A phenylalanine on the N-terminal strand of the target, a 3-hydroxyacyl-ACP dehydratase from Actinokineospora, marked this site. A 78-residue minibinder paired its fifth strand with that strand and also lay against a neighbouring target helix.

Target: MTRAFAAPLTAVDHVERTGLDAVTAVKRITADDPYLGGHYPHLTIYPGVFSVETVYQAARAEVLRDRAGATATLVAVDSVSFRAPLLPGDTLRAECTLSEVEDGRVTVRATCKRSDGQTAAKVRMTLAVREDQP

Starting binder: MKLIILSNDKTFTYDLGDLSDKEAKEKIEEILKDLKKQGLIEKINGLLLIDDNGKIKELIDVTKDEKGEDAFYFIRVN

Structure prediction before any mutation:
Amino acid sequence: MTRAFAAPLTAVDHVERTGLDAVTAVKRITADDPYLGGHYPHLTIYPGVFSVETVYQAARAEVLRDRAGATATLVAVDSVSFRAPLLPGDTLRAECTLSEVEDGRVTVRATCKRSDGQTAAKVRMTLAVREDQP
Amino acid sequence: MKLIILSNDKTFTYDLGDLSDKEAKEKIEEILKDLKKQGLIEKINGLLLIDDNGKIKELIDVTKDEKGEDAFYFIRVN
């Protein structure tokens, strides 16, 4: 079993609000991405697991937007489904909806789409949002 | 540190405790080798290494190399 190391990932280019409890994170995937172009030129697929980071960053940005001093902890990835590959030239759009549940928890549901509208991944995760921590 | 193992069937969370970065990577490699021995490696979509602040610190992609052998890659997140 081969172990390797890749260059660091930048998972989000920008995040836009798309509704009251909805955000979309955008990541353009290029051959120049450190993971794809630098260390492993034989790798032509953007790993699906990277979409989980995109969703986390999008959801974190939204839950913390108006909560100075708060924290957002990833407590669980409730489910994940990887449905189609992401390739150089694609733009990943992670369309996220957030639902507040009890005890400062936020459930995030995301559909990650390719440029052609096809679903690349679906992700559900739970964040714990804490305010005014000592 | 915590480790989340992603599978379409279910996810697993391990508390790695107070390990150094090197020790954490060695532990992850042990877990992956054990999953391979159990014939479960094909079910693993990837792994997440979570820091003490609850942020994703590293992603682990589980895949095949150019020869078709099982491989895994550590990717730090900016």

All structures and binding changes were computed, not measured. Each candidate was built on the best design so far, the template, and its edits were carried forward only if they improved on it.

## Candidate 1: position 8

The binder carrying p.Asn8Lys outperformed the starting design in predicted binding and became the template. Its loop residue Asn8 had only grazed target Val80, Ser81 and Phe82, and the lysine made no lasting contact, so the contacts did not explain the gain.

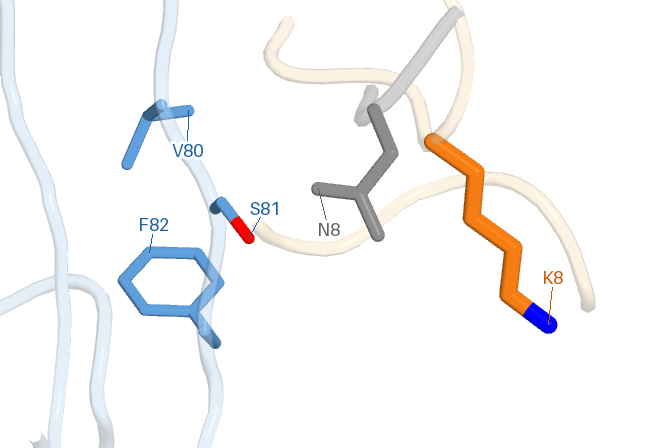
The p.Asn8Lys edit, old side chain gray and new orange, with target Val80, Ser81 and Phe82 in blue. The close-ups each come from a single predicted structure, whose polar contacts are dashed; the text counts only contacts that most of the models share.

## Candidate 2: positions 73 and 75

With p.Tyr73Gln + p.Ile75Val, the modelled grip was worse. On the binder's fifth strand, Gln73 kept the tyrosine's contact with target Phe5 but lost Arg3. Val75 retained target Phe5, Leu9 and Phe50 and added Tyr35. Both edits removed nonpolar surface, a plausible cost.

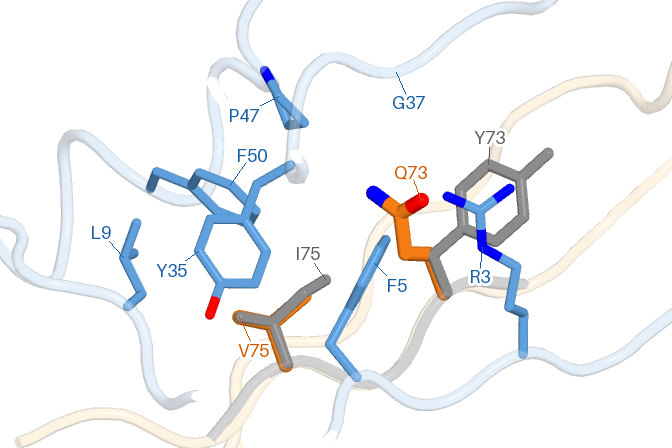
The p.Tyr73Gln + p.Ile75Val edits near target Arg3, Phe5, Leu9 and Phe50.

## Candidate 3: positions 56 and 73

Carrying p.Ile56Val + p.Tyr73Ile, the binder was predicted to attach more firmly, and it became the template. Where Tyr73 had rested on target Arg3 and Phe5, isoleucine nestled among Ala4, Phe5, Ala6, Tyr35 and Tyr40. Its branched, nonpolar side chain probably suited both the strand and these aromatic neighbours.

In a binder loop, Val56 kept target Glu53 and Tyr56 but gave up Val52 and Leu74. Meanwhile binder Ile4 reached target Leu74, and binder Leu6 and Leu48 reached target Val49. This candidate alone could not separate the two edits.

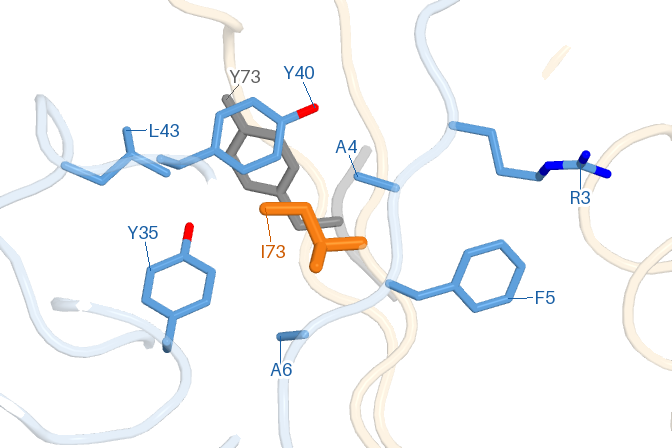
The p.Tyr73Ile edit among target Ala4, Phe5, Ala6, Tyr35 and Tyr40.

## Candidate 4: positions 57 and 73

In the model, p.Lys57Leu + p.Ile73Tyr weakened the interface. Neither lysine nor leucine at binder position 57 engaged the target steadily. The restored tyrosine held none of the isoleucine's contacts, making it the likelier cause.

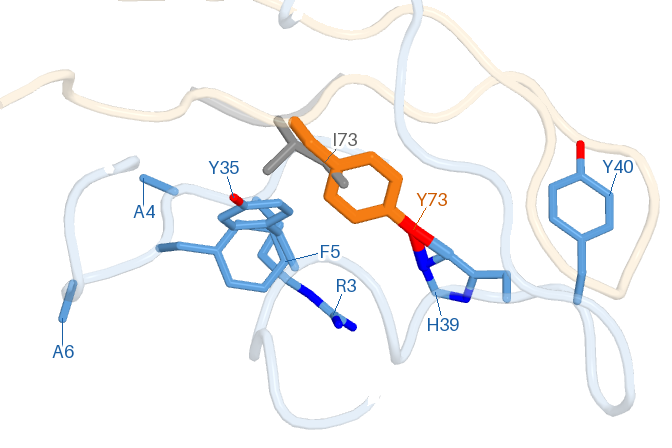
The p.Ile73Tyr edit beside target Phe5, Tyr35 and Tyr40.

## Candidate 5: positions 66 and 75

Incorporating p.Glu66Thr + p.Ile75Phe sharply reduced predicted affinity. Binder loop position 66 lost target His42, while Phe75 kept target Phe50 but traded Pro8 and Leu9 for Ala6 and Tyr35. Binder Asp61 also lost its hydrogen bond to that tyrosine, perhaps because the new ring crowded it.

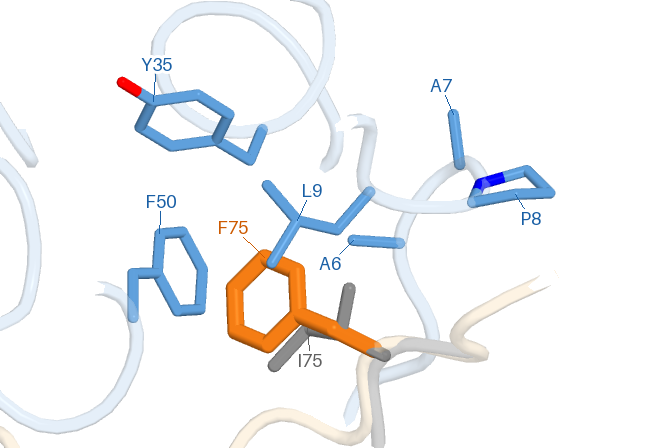
The p.Ile75Phe edit among target Pro8, Leu9, Tyr35 and Phe50.

## Candidate 6: position 73

Carrying p.Ile73Gln, the binder was computed to bind far worse than the template. Glutamine left the isoleucine's hydrophobic patch and merely brushed target Arg3 and Gly38. The binder's helix also lost its packing against target Met1 and Phe5 and its salt bridge from Glu29 to target Arg3. A flexible polar side chain apparently anchored this region poorly.

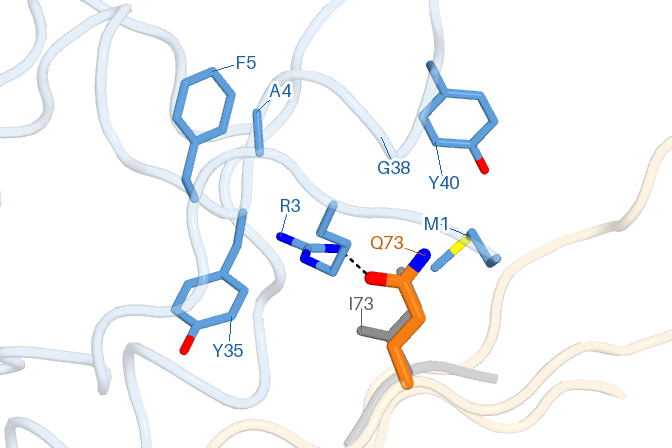
The p.Ile73Gln edit near target Arg3, Phe5 and Gly38.

## Candidate 7: positions 73 and 78

The binder with p.Ile73Tyr + p.Asn78Asp fell far short of the template in predicted binding. Tyr73 lay against target Arg3, Phe5 and His39, losing both target tyrosines. At the binder's C terminus, Asp78 touched target Pro8 and kept a backbone hydrogen bond to Gln57, but lost the bonds to Leu9 and Thr10. Both edits may have contributed.

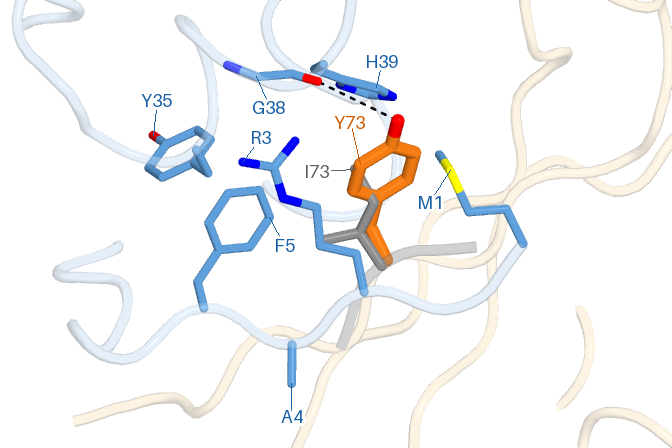
The p.Ile73Tyr edit near target Arg3, Phe5 and His39.

## Candidate 8: positions 66 and 78

With p.Glu66Pro + p.Asn78Asp, the modelled grip was about the same, so the template stayed. Binder position 66 exchanged target His42 for Tyr40, and Asp78 kept only the backbone bond to target Leu9. The lost contacts were either dispensable or offset by the proline.

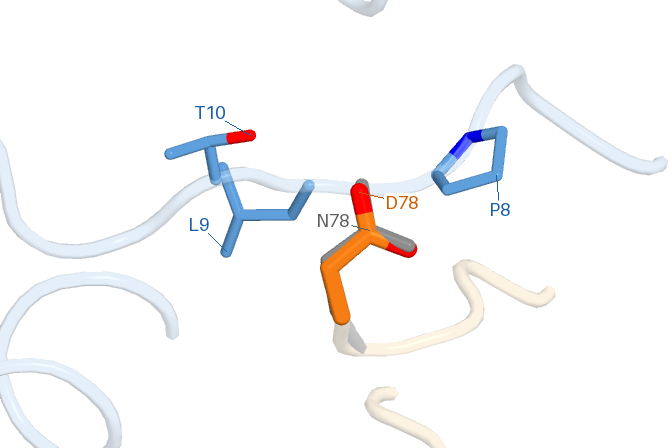
The p.Asn78Asp edit beside target Pro8, Leu9 and Thr10.

## Candidate 9: position 75

Carrying p.Ile75Val, the binder was expected to attach less firmly. Valine still met target Leu9 and Phe50 and picked up Tyr35, but no longer reached Pro8. Both residues favor strands, so the missing carbon probably mattered by leaving this hydrophobic pocket less well filled.

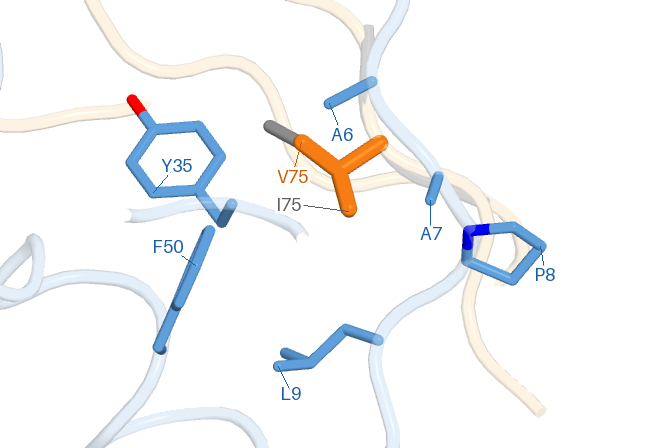
The p.Ile75Val edit among target Pro8, Leu9, Tyr35 and Phe50.

## Candidate 10: positions 47 and 71

According to the model, p.Leu47Tyr + p.Ala71Met greatly weakened the interface. Binder position 47 only skimmed target Val49 either way, and Met71 added target Tyr40 to the existing Thr2 contact. These contacts did not explain the drop, although binder Leu32 and Ile41 left target Met1, and binder Lys64 lost its backbone bond to target His42.

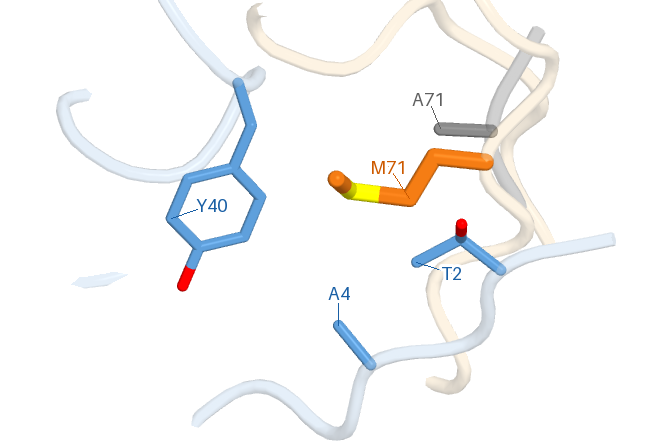
The p.Ala71Met edit near target Thr2, Ala4 and Tyr40.

## Candidate 11: position 73

Incorporating p.Ile73Tyr alone reduced predicted affinity. Tyrosine packed only against target Arg3, and the binder's helix lost the same contacts as with glutamine. New backbone bonds to target Met1 did not make up the difference. This isolated the value of Ile73 and suggested that shape counted for more than bulk.

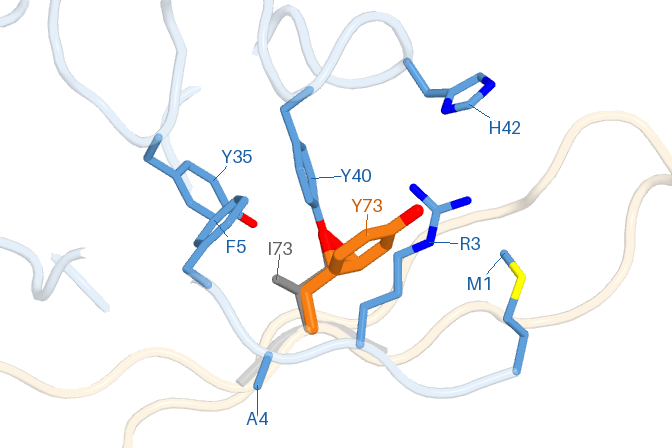
The p.Ile73Tyr edit near target Arg3, Phe5, Tyr35 and Tyr40.

## Candidate 12: positions 56 and 75

Carrying p.Val56Ala + p.Ile75Leu, the binder was predicted to bind much worse than the template. Ala56 lost target Tyr56 and scarcely reached Glu53. Leu75 kept target Phe50 and gained Tyr35 but lost Pro8 and Leu9. A shorter side chain at one site and a shifted branch at the other could each have loosened the packing.

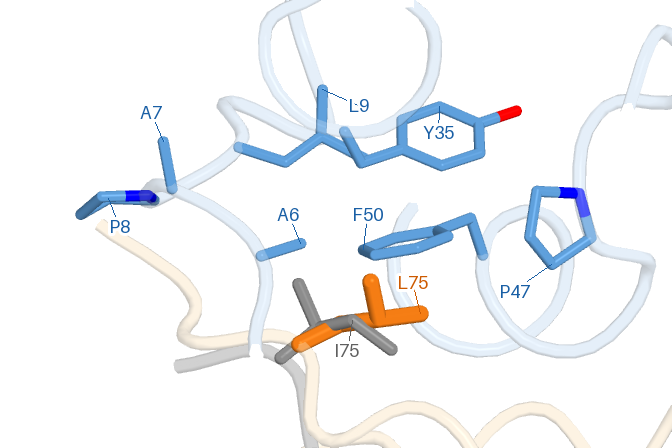
The p.Ile75Leu edit among target Pro8, Leu9, Tyr35 and Phe50.

## Candidate 13: position 59

The binder bearing p.Leu59Asn badly underperformed the template in computed binding. On its fourth strand, Leu59 had lain against target Phe50 and Glu53. Asparagine kept both, added Val49 and hydrogen-bonded to Glu53, while contacts elsewhere shifted. The new bond probably could not repay the cost of burying an amide in place of a hydrocarbon.

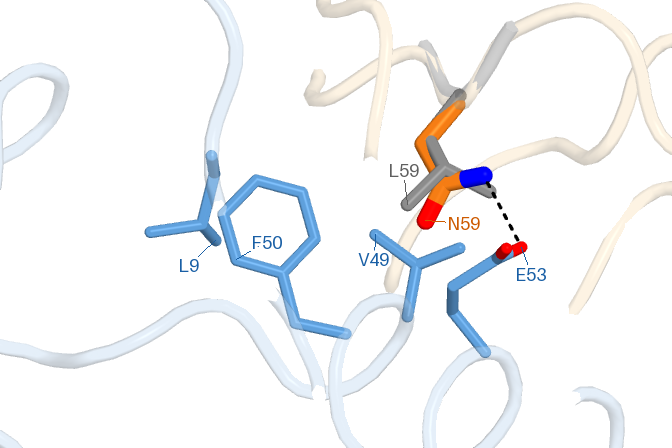
The p.Leu59Asn edit beside target Val49, Phe50 and Glu53.

## Candidate 14: positions 56 and 61

With p.Val56Ile + p.Asp61Ser, the predicted grip was worse. Ile56 regained target Leu74, but binder Ile4 lost it, and binder Leu6 lost target Val49. Ser61 kept target Pro47 but lacked the aspartate's hydrogen bond and packing with Tyr35. Either edit could have been responsible.

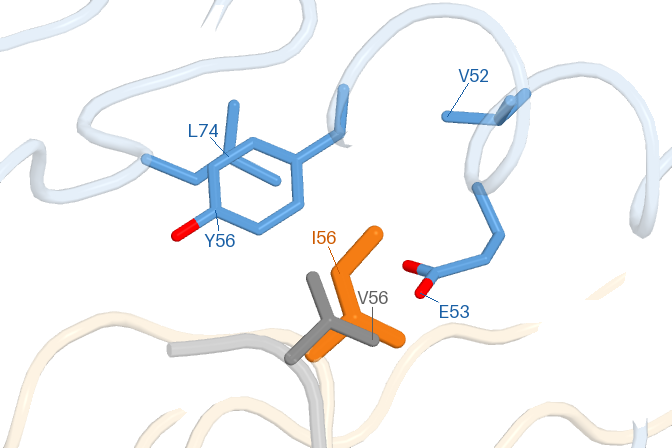
The p.Val56Ile edit near target Val52, Glu53, Tyr56 and Leu74.

## Candidate 15: positions 73 and 77

Carrying p.Ile73Tyr + p.Val77Ala, the binder was expected to attach about as firmly as the template, which was retained. Here Tyr73 hydrogen-bonded to target His42 and leaned on Leu43, while Ala77 nearly lost the valine's contact with target Glu53. The smaller residue may have let the tyrosine settle into a compensating position.

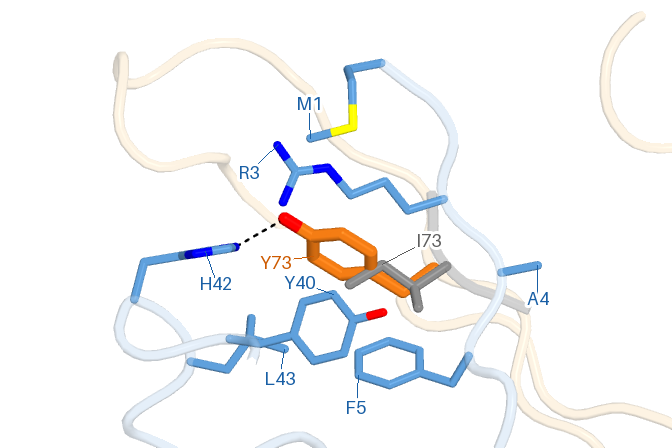
The p.Ile73Tyr edit near target Tyr40, His42 and Leu43.

## Candidate 16: positions 32 and 56

The model indicated that p.Leu32Val + p.Val56Ile weakened the interface. In the binder's helix, the shorter Val32 fell away from target Met1. Ile56 again reached target Leu74 as binder Ile4 lost it, hinting that the larger residue displaced other packing, though its effect was not isolated.

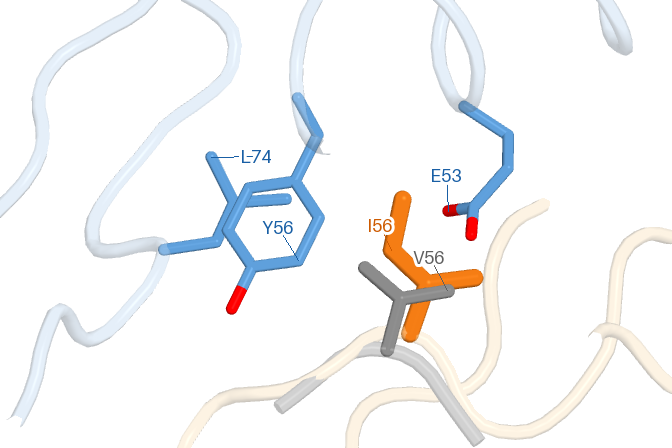
The p.Val56Ile edit beside target Glu53, Tyr56 and Leu74.

## The final design

The best design was candidate 3, carrying p.Asn8Lys + p.Ile56Val + p.Tyr73Ile. It was predicted to bind far better than the start, with a confidently modelled interface.

Final binder: MKLIILSKDKTFTYDLGDLSDKEAKEKIEEILKDLKKQGLIEKINGLLLIDDNGKVKELIDVTKDEKGEDAFIFIRVN

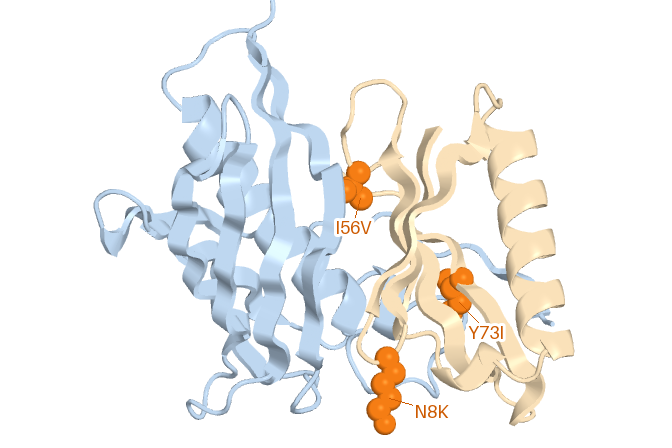
The final complex, target pale blue and binder pale orange, with the side chains from p.Asn8Lys + p.Ile56Val + p.Tyr73Ile as orange spheres.

## What the target wanted

The predictions favored backbone pairing of binder residues 70 to 78 with the target's N-terminal stretch, backed by a helix covering target Met1, Arg3 and Phe5. Two binder isoleucines stood out: Ile73 against target Phe5, Tyr35 and Tyr40, and Ile75 against target Pro8, Leu9 and Phe50. Binder position 59 favored nonpolar leucine against the target helix. Evidence from paired edits, necessarily weaker, supported keeping binder Val56, Asp61, Leu32, Leu47 and Ala71. Lys8 helped for no visible reason.

The clearest things to avoid were polar amides at binder positions 59 and 73 and a shorter side chain at 75, where leucine and phenylalanine also fared poorly in pairs. Tyrosine at 73 matched the template only alongside Ala77, while positions 66 and 78 tolerated one joint change. Overall, the predictions favored closely fitted aliphatic side chains over extra bulk or an added hydrogen bond.